Designing a minibinder against a DUF937 domain-containing protein

Target sequence, from a Catalimonadaceae DUF937 domain-containing protein: MLDQIINSLKGELSKKFTGDFGMQEDKVDDAVAIAKDDIFETVKDEIGRGNIGGLMSLFQNKEQIGSNPIVTNIIKKYAGDLGSKLGLDPNLSSTIANYAIPFILGKFINTAQEKGVDQASLMSMLGGSGDGKDIGDMLKGQFGDSLGGLFK

Starting binder, 89 residues: SPEARRTKAQIAFLIGLADLALEAEPGELSRESRVRVLEGFVKEAEKQVEAVDALERAGADPEEIREARALLRVLASRLQELREKIRAQ

Co-folded model of the target and the binder:
């Protein structure tokens, strides 16, 4: 999904990077690839810390996505990587990162919302045994208070 | 409805995060970290179950509720897979 979204945005990103920010055109593909890698690595790190609620907050506050702590961490990482890997000066790297990361993540969130609705419709049409009302009881039964004791 | 659409999208996103967590190599995370990951997913899954139940009580379209519960079944399956990875470790 992120690959497809970044590929669809490549024209817009290239135009912005070269036209508004003065990036050399031969660096654009690498800059886009670094953004993808930094986003994925940060998301994986937050999952590994158990911060699933923090990742869900991207949906809850997408109009203020640029102030989300996870997003600001990605911005900082990407600006650093633009400098160290592509040789961009710090001010340009920061300007690009503050534009690109919220822009990519905003498009990703909107696309994920649209695809999630389509997937839900397909899964419902395929049918399934049961109506799913007991999932709350299943979560309690399998993952309730015994979860912590099970994994010591 | 906008609330039902948002809830379905949140469950789908949560499934995607769980799939990403399942791709982690066995040695990438400690057992304690994997427990913490699963606890995080269970907490968010419980919030989604409560959200779907609230939409149903509020009279949301039965087809939208059925769709949301289908996604919850997929999510529950992913959480069971995460639990089995902990037990295998």
């Amino acid at each position: 999904m992120l690959d497809q979204i970044i590929n669809s945005l490549k024209g817009e990103l290239s135009k912005k990077f070269t036209g508004d920010f003065g990036m050399q055109e031969d660096k654009v593909d690498d800059a886009v690839a670094i953004a993808k890698d930094d986003i994925f690595e940060t998301v994986k790190d937050e999952i590994g810390r158990g911060n699933i609620g923090g990742l869900m907050s991207l949906f809850q506050n997408k109009e203020q996505i640029g102030s989300n702590p996870i997003v600001t961490n990605i911005i900082k990482k990407y600006a650093g990587d633009l400098g160290s890997k592509l040789g961009l000066d710090p001010n340009l790297s920061s300007t690009i990162a503050n534009y690109a990361i919220p822009f990519i993540l905003g498009k990703f969130i909107n696309t994920a919302q649209e695809k999630g609705v389509d997937q839900a419709s397909l899964m419902s049409m395929l049918g399934g045994s049961g109506d799913g009302k007991d999932i709350g009881d299943m979560l309690k039964g399998q993952f309730g208070d015994s979860l912590g004791g099970l994994f010591k | 409805s906008p609330e039902a659409r948002r809830t379905k999208a949140q469950i789908a996103f949560l499934i995607g995060l769980a799939d990403l967590a399942l791709e982690a190599e066995p040695g990438e995370l400690s057992r304690e970290s994997r427990v913490r990951v699963l606890e995080g997913f269970v907490k968010e899954a419980e919030k989604q179950v409560e959200a779907v139940d609230a939409l149903e009580r509020a009279g949301a379209d039965p087809e939208e509720i059925r769709e949301a519960r289908a996604l919850l079944r997929v999510l529950a399956s992913r959480l069971q897979e995460l639990r089995e990875k902990i037990r295998a470790q």

The binder's three helices meet a mostly helical site. Helix 1 lies against target I47, L55, M56 and F59. Helix 2 runs past the target's turn from I47 to I52 and also reaches its F143, L147 and F151. Helix 3 covers target A120, M123 and I135.

All structures and outcomes here are model predictions rather than experimental findings. Each step makes one or more swaps in the binder and is compared with the running best.

1. What follows from A to F at position 24 and L to Y at position 29, in the loop after helix 1, with G to N at position 40 and F to L at position 41 in helix 2? Predicted affinity is higher, and this design becomes the running best. F24 rests against target K44, I47 and G48, where alanine makes no lasting contact, and Y29 firms up the contact with G48. N40 hydrogen-bonds to the target's G50 backbone, while L41 keeps the contact with target I52. Added burial and backbone bonding plausibly help, though no swap can be credited alone.

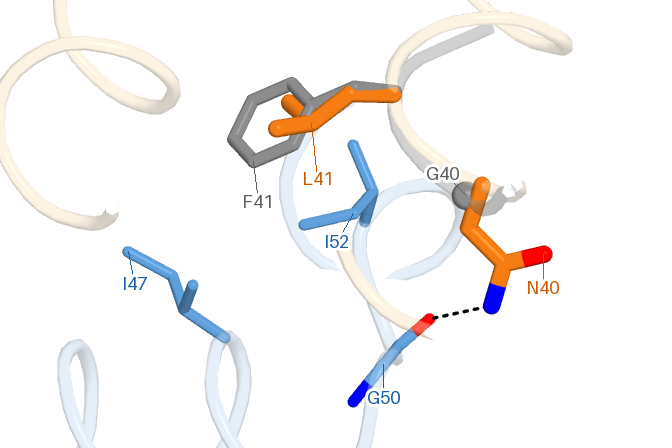
G to N at position 40 and F to L at position 41, with old side chains gray, new ones orange, and target I47, G50 and I52 blue. These views use one predicted model apiece and draw its polar contacts as dashes; the discussion ignores those that don't recur across predictions.

2. How does R to L at position 6, in helix 1, fare? It ranks worse and is dropped. Leucine reaches target F59, whereas arginine has no stable partner, but binder Q10 loses its hydrogen bond to target Q60 and binder K8 leaves target A120. The new hydrophobic contact may not repay the disturbance nearby.

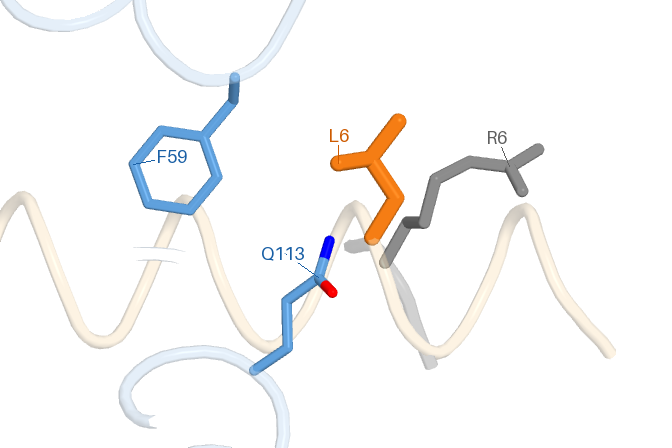
R to L at position 6, with target F59 and Q113.

3. What about R to V at position 5 and A to W at position 9 in helix 1, F to Q at loop position 24, and R to S at position 73 in helix 3? Predicted binding is greatly reduced, so the running best stands. V5 trades target V117 for Q113, W9 spreads onto target M1, F108, A112 and G116, and the binder shifts, losing its bond to target Q60. Q24 and S73 retain only faint contacts. Tryptophan may be too bulky here, but losing the F24 ring could matter as much.

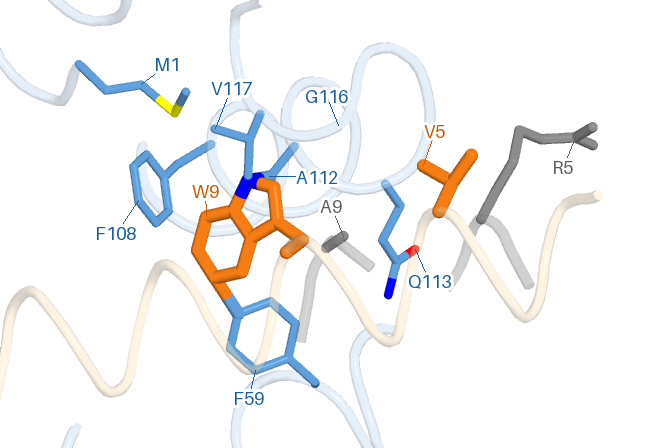
A to W at position 9 and R to V at position 5, with target M1, F59, F108 and Q113.

4. Does A to E at position 12, in helix 1, alter the ranking? It stays about the same, and alanine is kept. Alanine skims target G116 and Q119, while glutamate reaches V117. Contacts with target Q119, A120 and S124 are lost elsewhere, perhaps offsetting the gain.

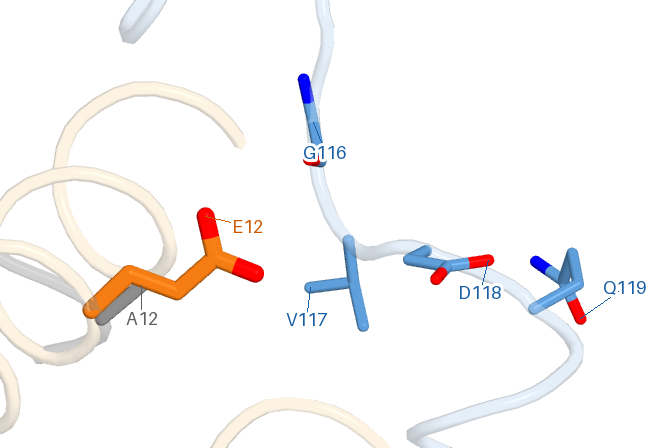
A to E at position 12, with target G116, V117 and Q119.

5. What does V to T at position 37, in helix 2, do? Predicted binding is improved, and the swap joins the running best. Valine lies against target I47 and G48. Threonine, similar in shape, stays against I47 and adds a hydrogen bond to its backbone. Binder Y29 also gains a bond to target D45, and binder R36 to the target's R49 backbone. A small hydroxyl-bearing side chain seems to suit the backbone groups available at this turn.

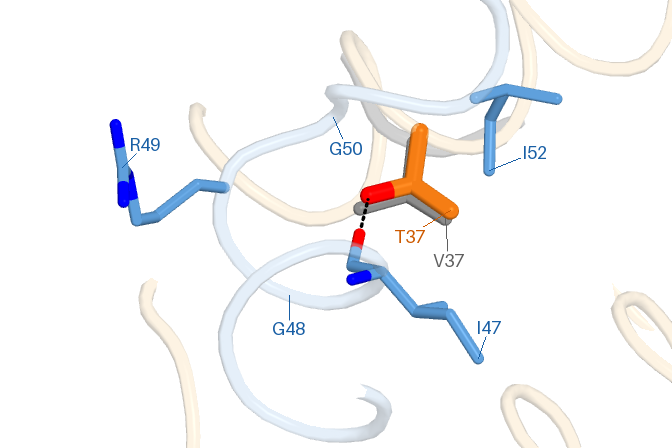
V to T at position 37, with target I47, G48, R49 and G50.

6. How does V to I at position 42, in helix 2, compare? Predicted affinity is essentially unchanged, so valine stays. Both side chains meet target F143, while binder L38 loses its contact there. The extra carbon finds no new partner.

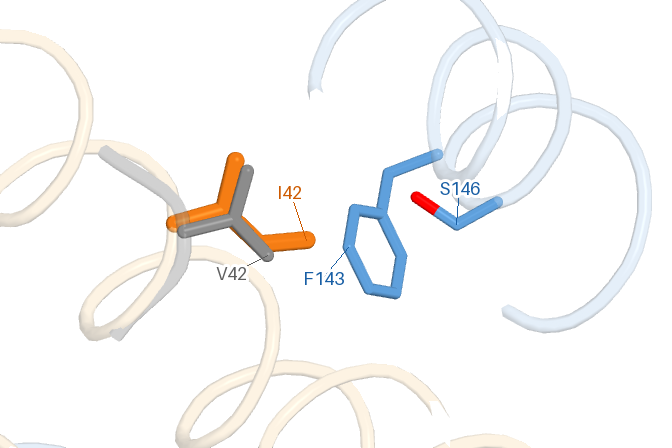
V to I at position 42, with target F143 and S146.

7. What comes of L to E at position 14 in helix 1, R to Q at position 31 and A to L at position 45 in helix 2, and R to W at position 66 in helix 3? Predicted affinity is lower, and none is kept. E14 puts a charge against hydrophobic target M56, Q31 loses target F151, and L45 finds no lasting partner. W66 meets target L122 in a shifted pose that lacks the bond to target Q60. Either the charge or the shift could be costly.

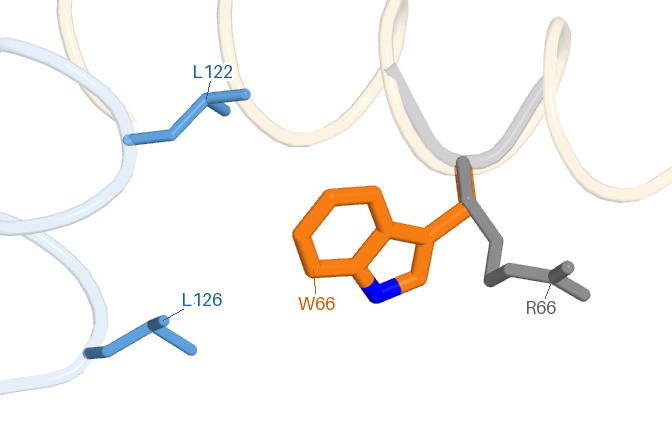
R to W at position 66, with target L122 and L126 and the old binder overlaid on the new pose.

8. What happens when the charge is reversed by E to R at position 39, in helix 2? The design ranks about the same and is set aside. Either residue leans on target L147, which suggests that this contact uses the side chain's carbon stem more than its charged tip.

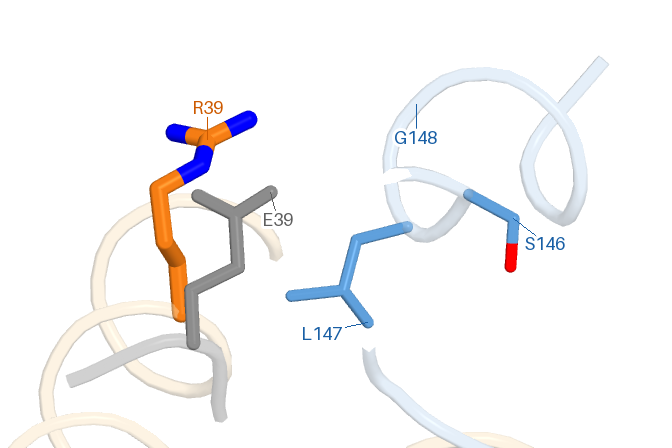
E to R at position 39, with target S146, L147 and G148.

9. And E to R at position 46, further along helix 2? Predicted binding is about unchanged, leaving glutamate in place. Arginine gives up the contact with target L139 and only grazes F143 and G144, so that contact appears to contribute little.

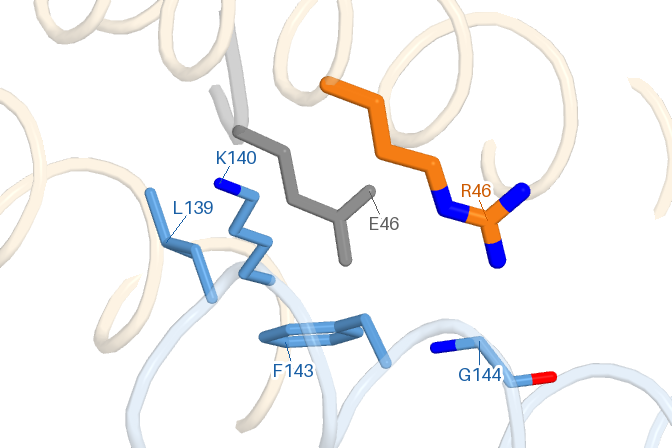
E to R at position 46, with target L139, F143 and G144.

10. How does the binder respond to A to P at position 12 in helix 1, R to G at position 31 and L to I at position 38 in helix 2, and R to P at position 69 in helix 3? It ranks far worse, and the swaps are discarded. P12 adds target Q113, G31 nearly loses target F151, and I38 keeps leucine's partners. P69 meets target G130 and D131 instead of G132 and K133, and the bond to target Q60 disappears. Proline lacks the amide hydrogen a helix uses and glycine is flexible, so weakened helices are a plausible cause.

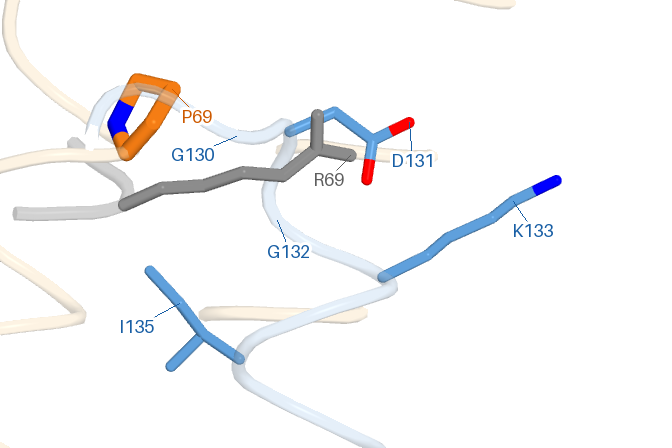
R to P at position 69, with target G130, D131, G132 and K133.

11. What results from E to Q at position 39 and E to D at position 56 in helix 2, with R to M at position 69 and R to L at position 87 in helix 3? Predicted affinity holds roughly level, and the running best stays. Q39 adds target F151 to L147, D56 and M69 both lose touch with target K133, and L87 trades target F151 for L150. These contacts seem exchangeable, at least in combination.

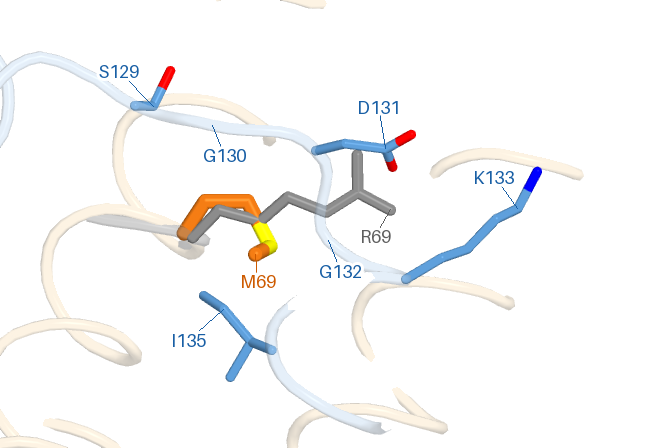
R to M at position 69, with target G132, K133 and I135.

12. What is the effect of Y to F at loop position 29? The ranking hardly moves, so tyrosine remains. Removing the hydroxyl removes the hydrogen bond to target D45, but the ring still covers target G48 and now meets K44. That bond appears dispensable, or the new contact compensates.

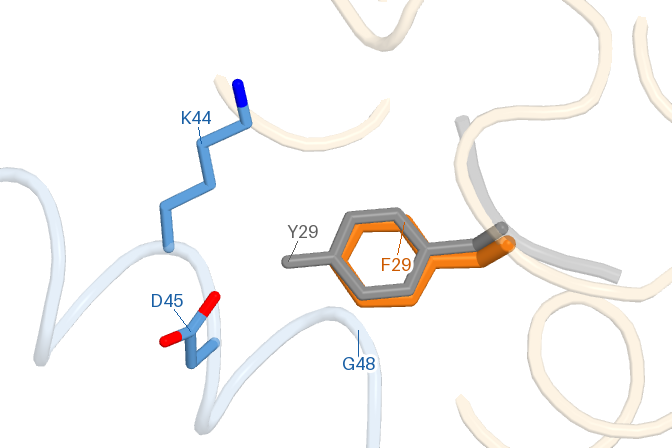
Y to F at position 29, with target K44, D45 and G48.

13. What about L to M at position 20 in helix 1, together with R to F at position 36, T to Y at position 37 and N to L at position 40 in helix 2? This design ranks far worse and is dropped. It cannot be placed reliably on the target, so its contacts are unknown. In the running best, L20 touches target I47, while R36, T37 and N40 bond to the target backbone at R49, I47 and G50. Bulky or nonpolar replacements probably fit this turn poorly, although their separate effects are unresolved.

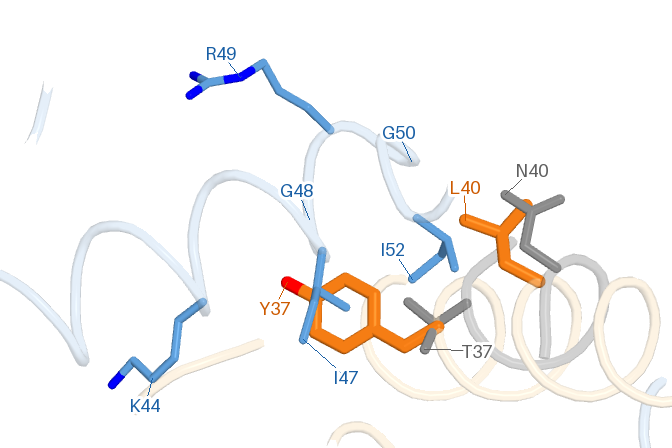
T to Y at position 37 and N to L at position 40, with target I47, G48, R49, G50 and I52.

14. Where do L to F at position 14 and A to Q at position 21 in helix 1, plus V to I at position 35 and L to F at position 41 in helix 2, leave the design? Predicted affinity is much lower, and nothing carries forward. F14 adds target I52 to M56, Q21 settles against target I47, I35 trades target L147 for L150, and F41 still meets I52. These contacts do not explain so large a drop, though two rings beside target I52 might crowd each other.

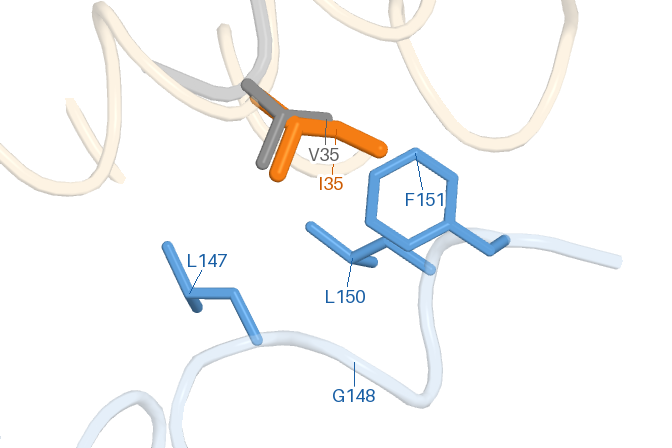
V to I at position 35, with target L147, L150 and F151.

15. How do S to D at position 33 and R to Y at position 36 in helix 2 fare alongside R to A at position 66 and L to F at position 72 in helix 3? Predicted binding is much the same, so the running best stands. Hydrogen bonds to the target backbone at G48 and R49 vanish, but Y36 lies along target R49 and G50, possibly compensating. A66 gives up only a faint contact, and F72 moves from target I135 to L139.

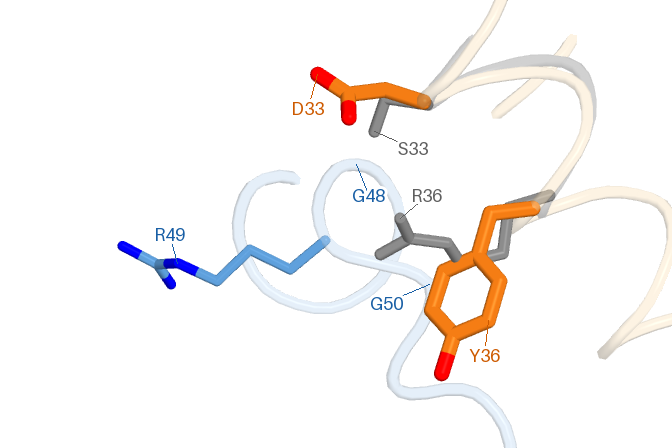
R to Y at position 36 and S to D at position 33, with target G48, R49 and G50.

16. What follows from A to P at position 9 in helix 1, with R to F at position 31, N to S at position 40 and L to V at position 41 in helix 2? The design ranks about level and is not adopted. P9 keeps target F59 and Q113 and adds V117, while F31 exchanges target F151 for L150. S40 bonds to the target backbone at G50 and I52, and V41 still meets I52. Serine appears able to fill asparagine's role, and this proline is tolerated in this combination.

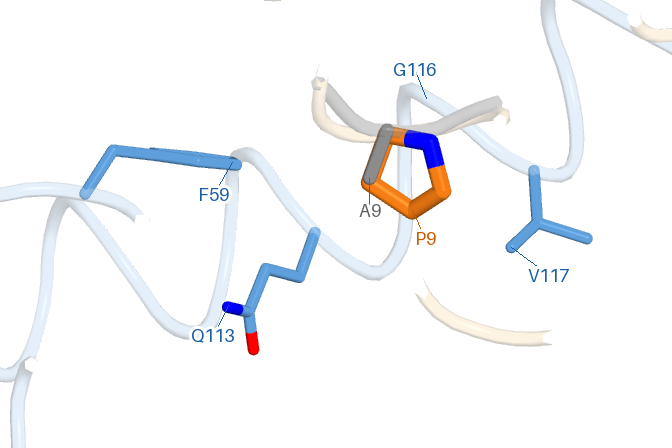
A to P at position 9, with target F59, Q113 and V117.

17. Does E to M at position 46, in helix 2, make a difference? Predicted affinity is about the same, and glutamate is retained. Methionine keeps target L139 and adds G136 and K140. As with arginine here, altered contacts have little effect, suggesting a permissive position.

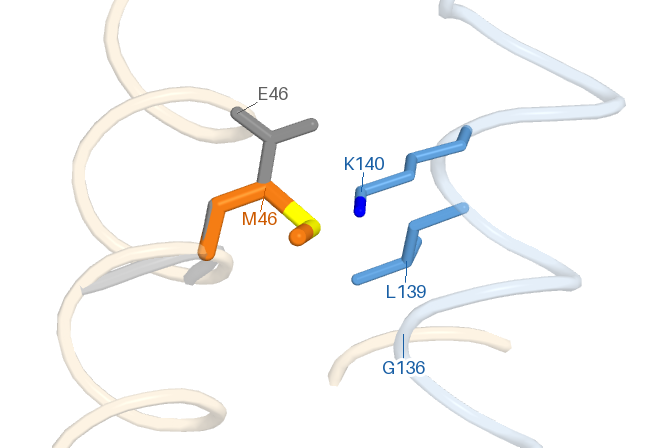
E to M at position 46, with target G136, L139 and K140.

18. How does Y to R at loop position 29 compare? Predicted binding is effectively unchanged, so tyrosine stays. Arginine replaces the hydrogen bond to target D45 with a salt bridge and still covers target G48. Tyrosine, phenylalanine and arginine all share that cover, which may matter more than pairing with D45.

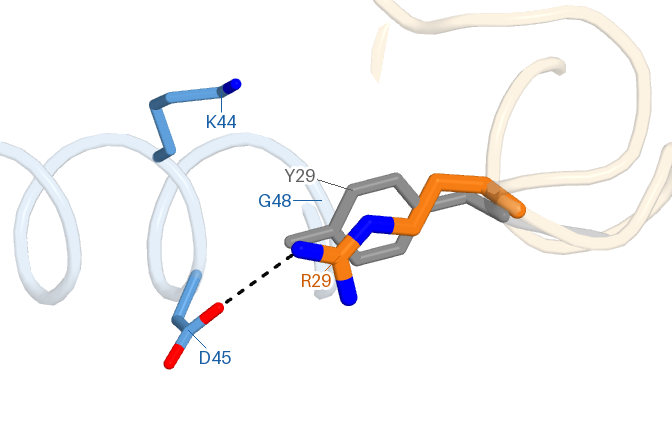
Y to R at position 29, with target K44, D45 and G48.

The best design overall comes from step 5 and carries F24, Y29, T37, N40 and L41. It ranks better than the start, and its interface is predicted with confidence.

Final binder: SPEARRTKAQIAFLIGLADLALEFEPGEYSRESRVRTLENLVKEAEKQVEAVDALERAGADPEEIREARALLRVLASRLQELREKIRAQ

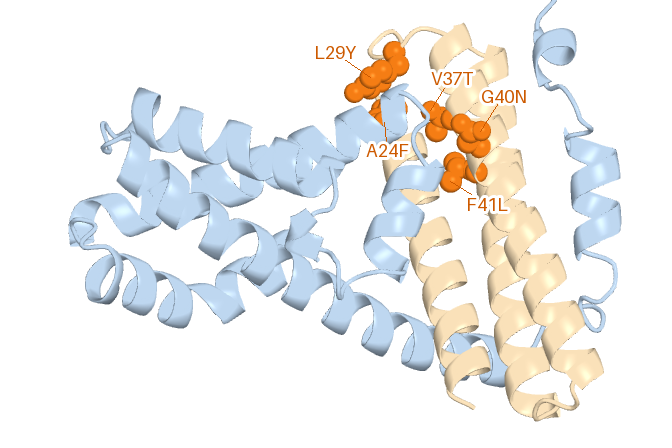
The whole final complex, with the target pale blue, the binder pale orange and side chains that differ from the start as orange spheres.

The predictions favor a binder that meets the target's turn from I47 to I52 with compact polar side chains that bond to backbone. Threonine at binder position 37 has the clearest support, from a swap made alone, and asparagine or serine appears to suit position 40. Beside these, the favored design has an aromatic ring at 24, a large side chain at 29 over target G48, and an aliphatic residue at 41 against target I52, although the benefit at 24, 29, 40 and 41 is seen only jointly.

Hydrophobic contacts carry much of the remaining modelled interface, though most are not tested singly. Binder F13, L14 and L17 cover the patch around target L55 and M56, binder V35, L38 and V42 cover target F143, L147 and F151, and binder A70 and V74 meet target M123. The bond from binder Q10 to target Q60 looks worth preserving, since several poorer designs lose it. Positions 39 and 46 accept varied side chains without gain. The predictions disfavor leucine at 6, and combinations that put bulky or nonpolar residues at both 37 and 40, tryptophan at 9 with glutamine at 24, glutamate or phenylalanine at 14, or prolines at 12 and 69.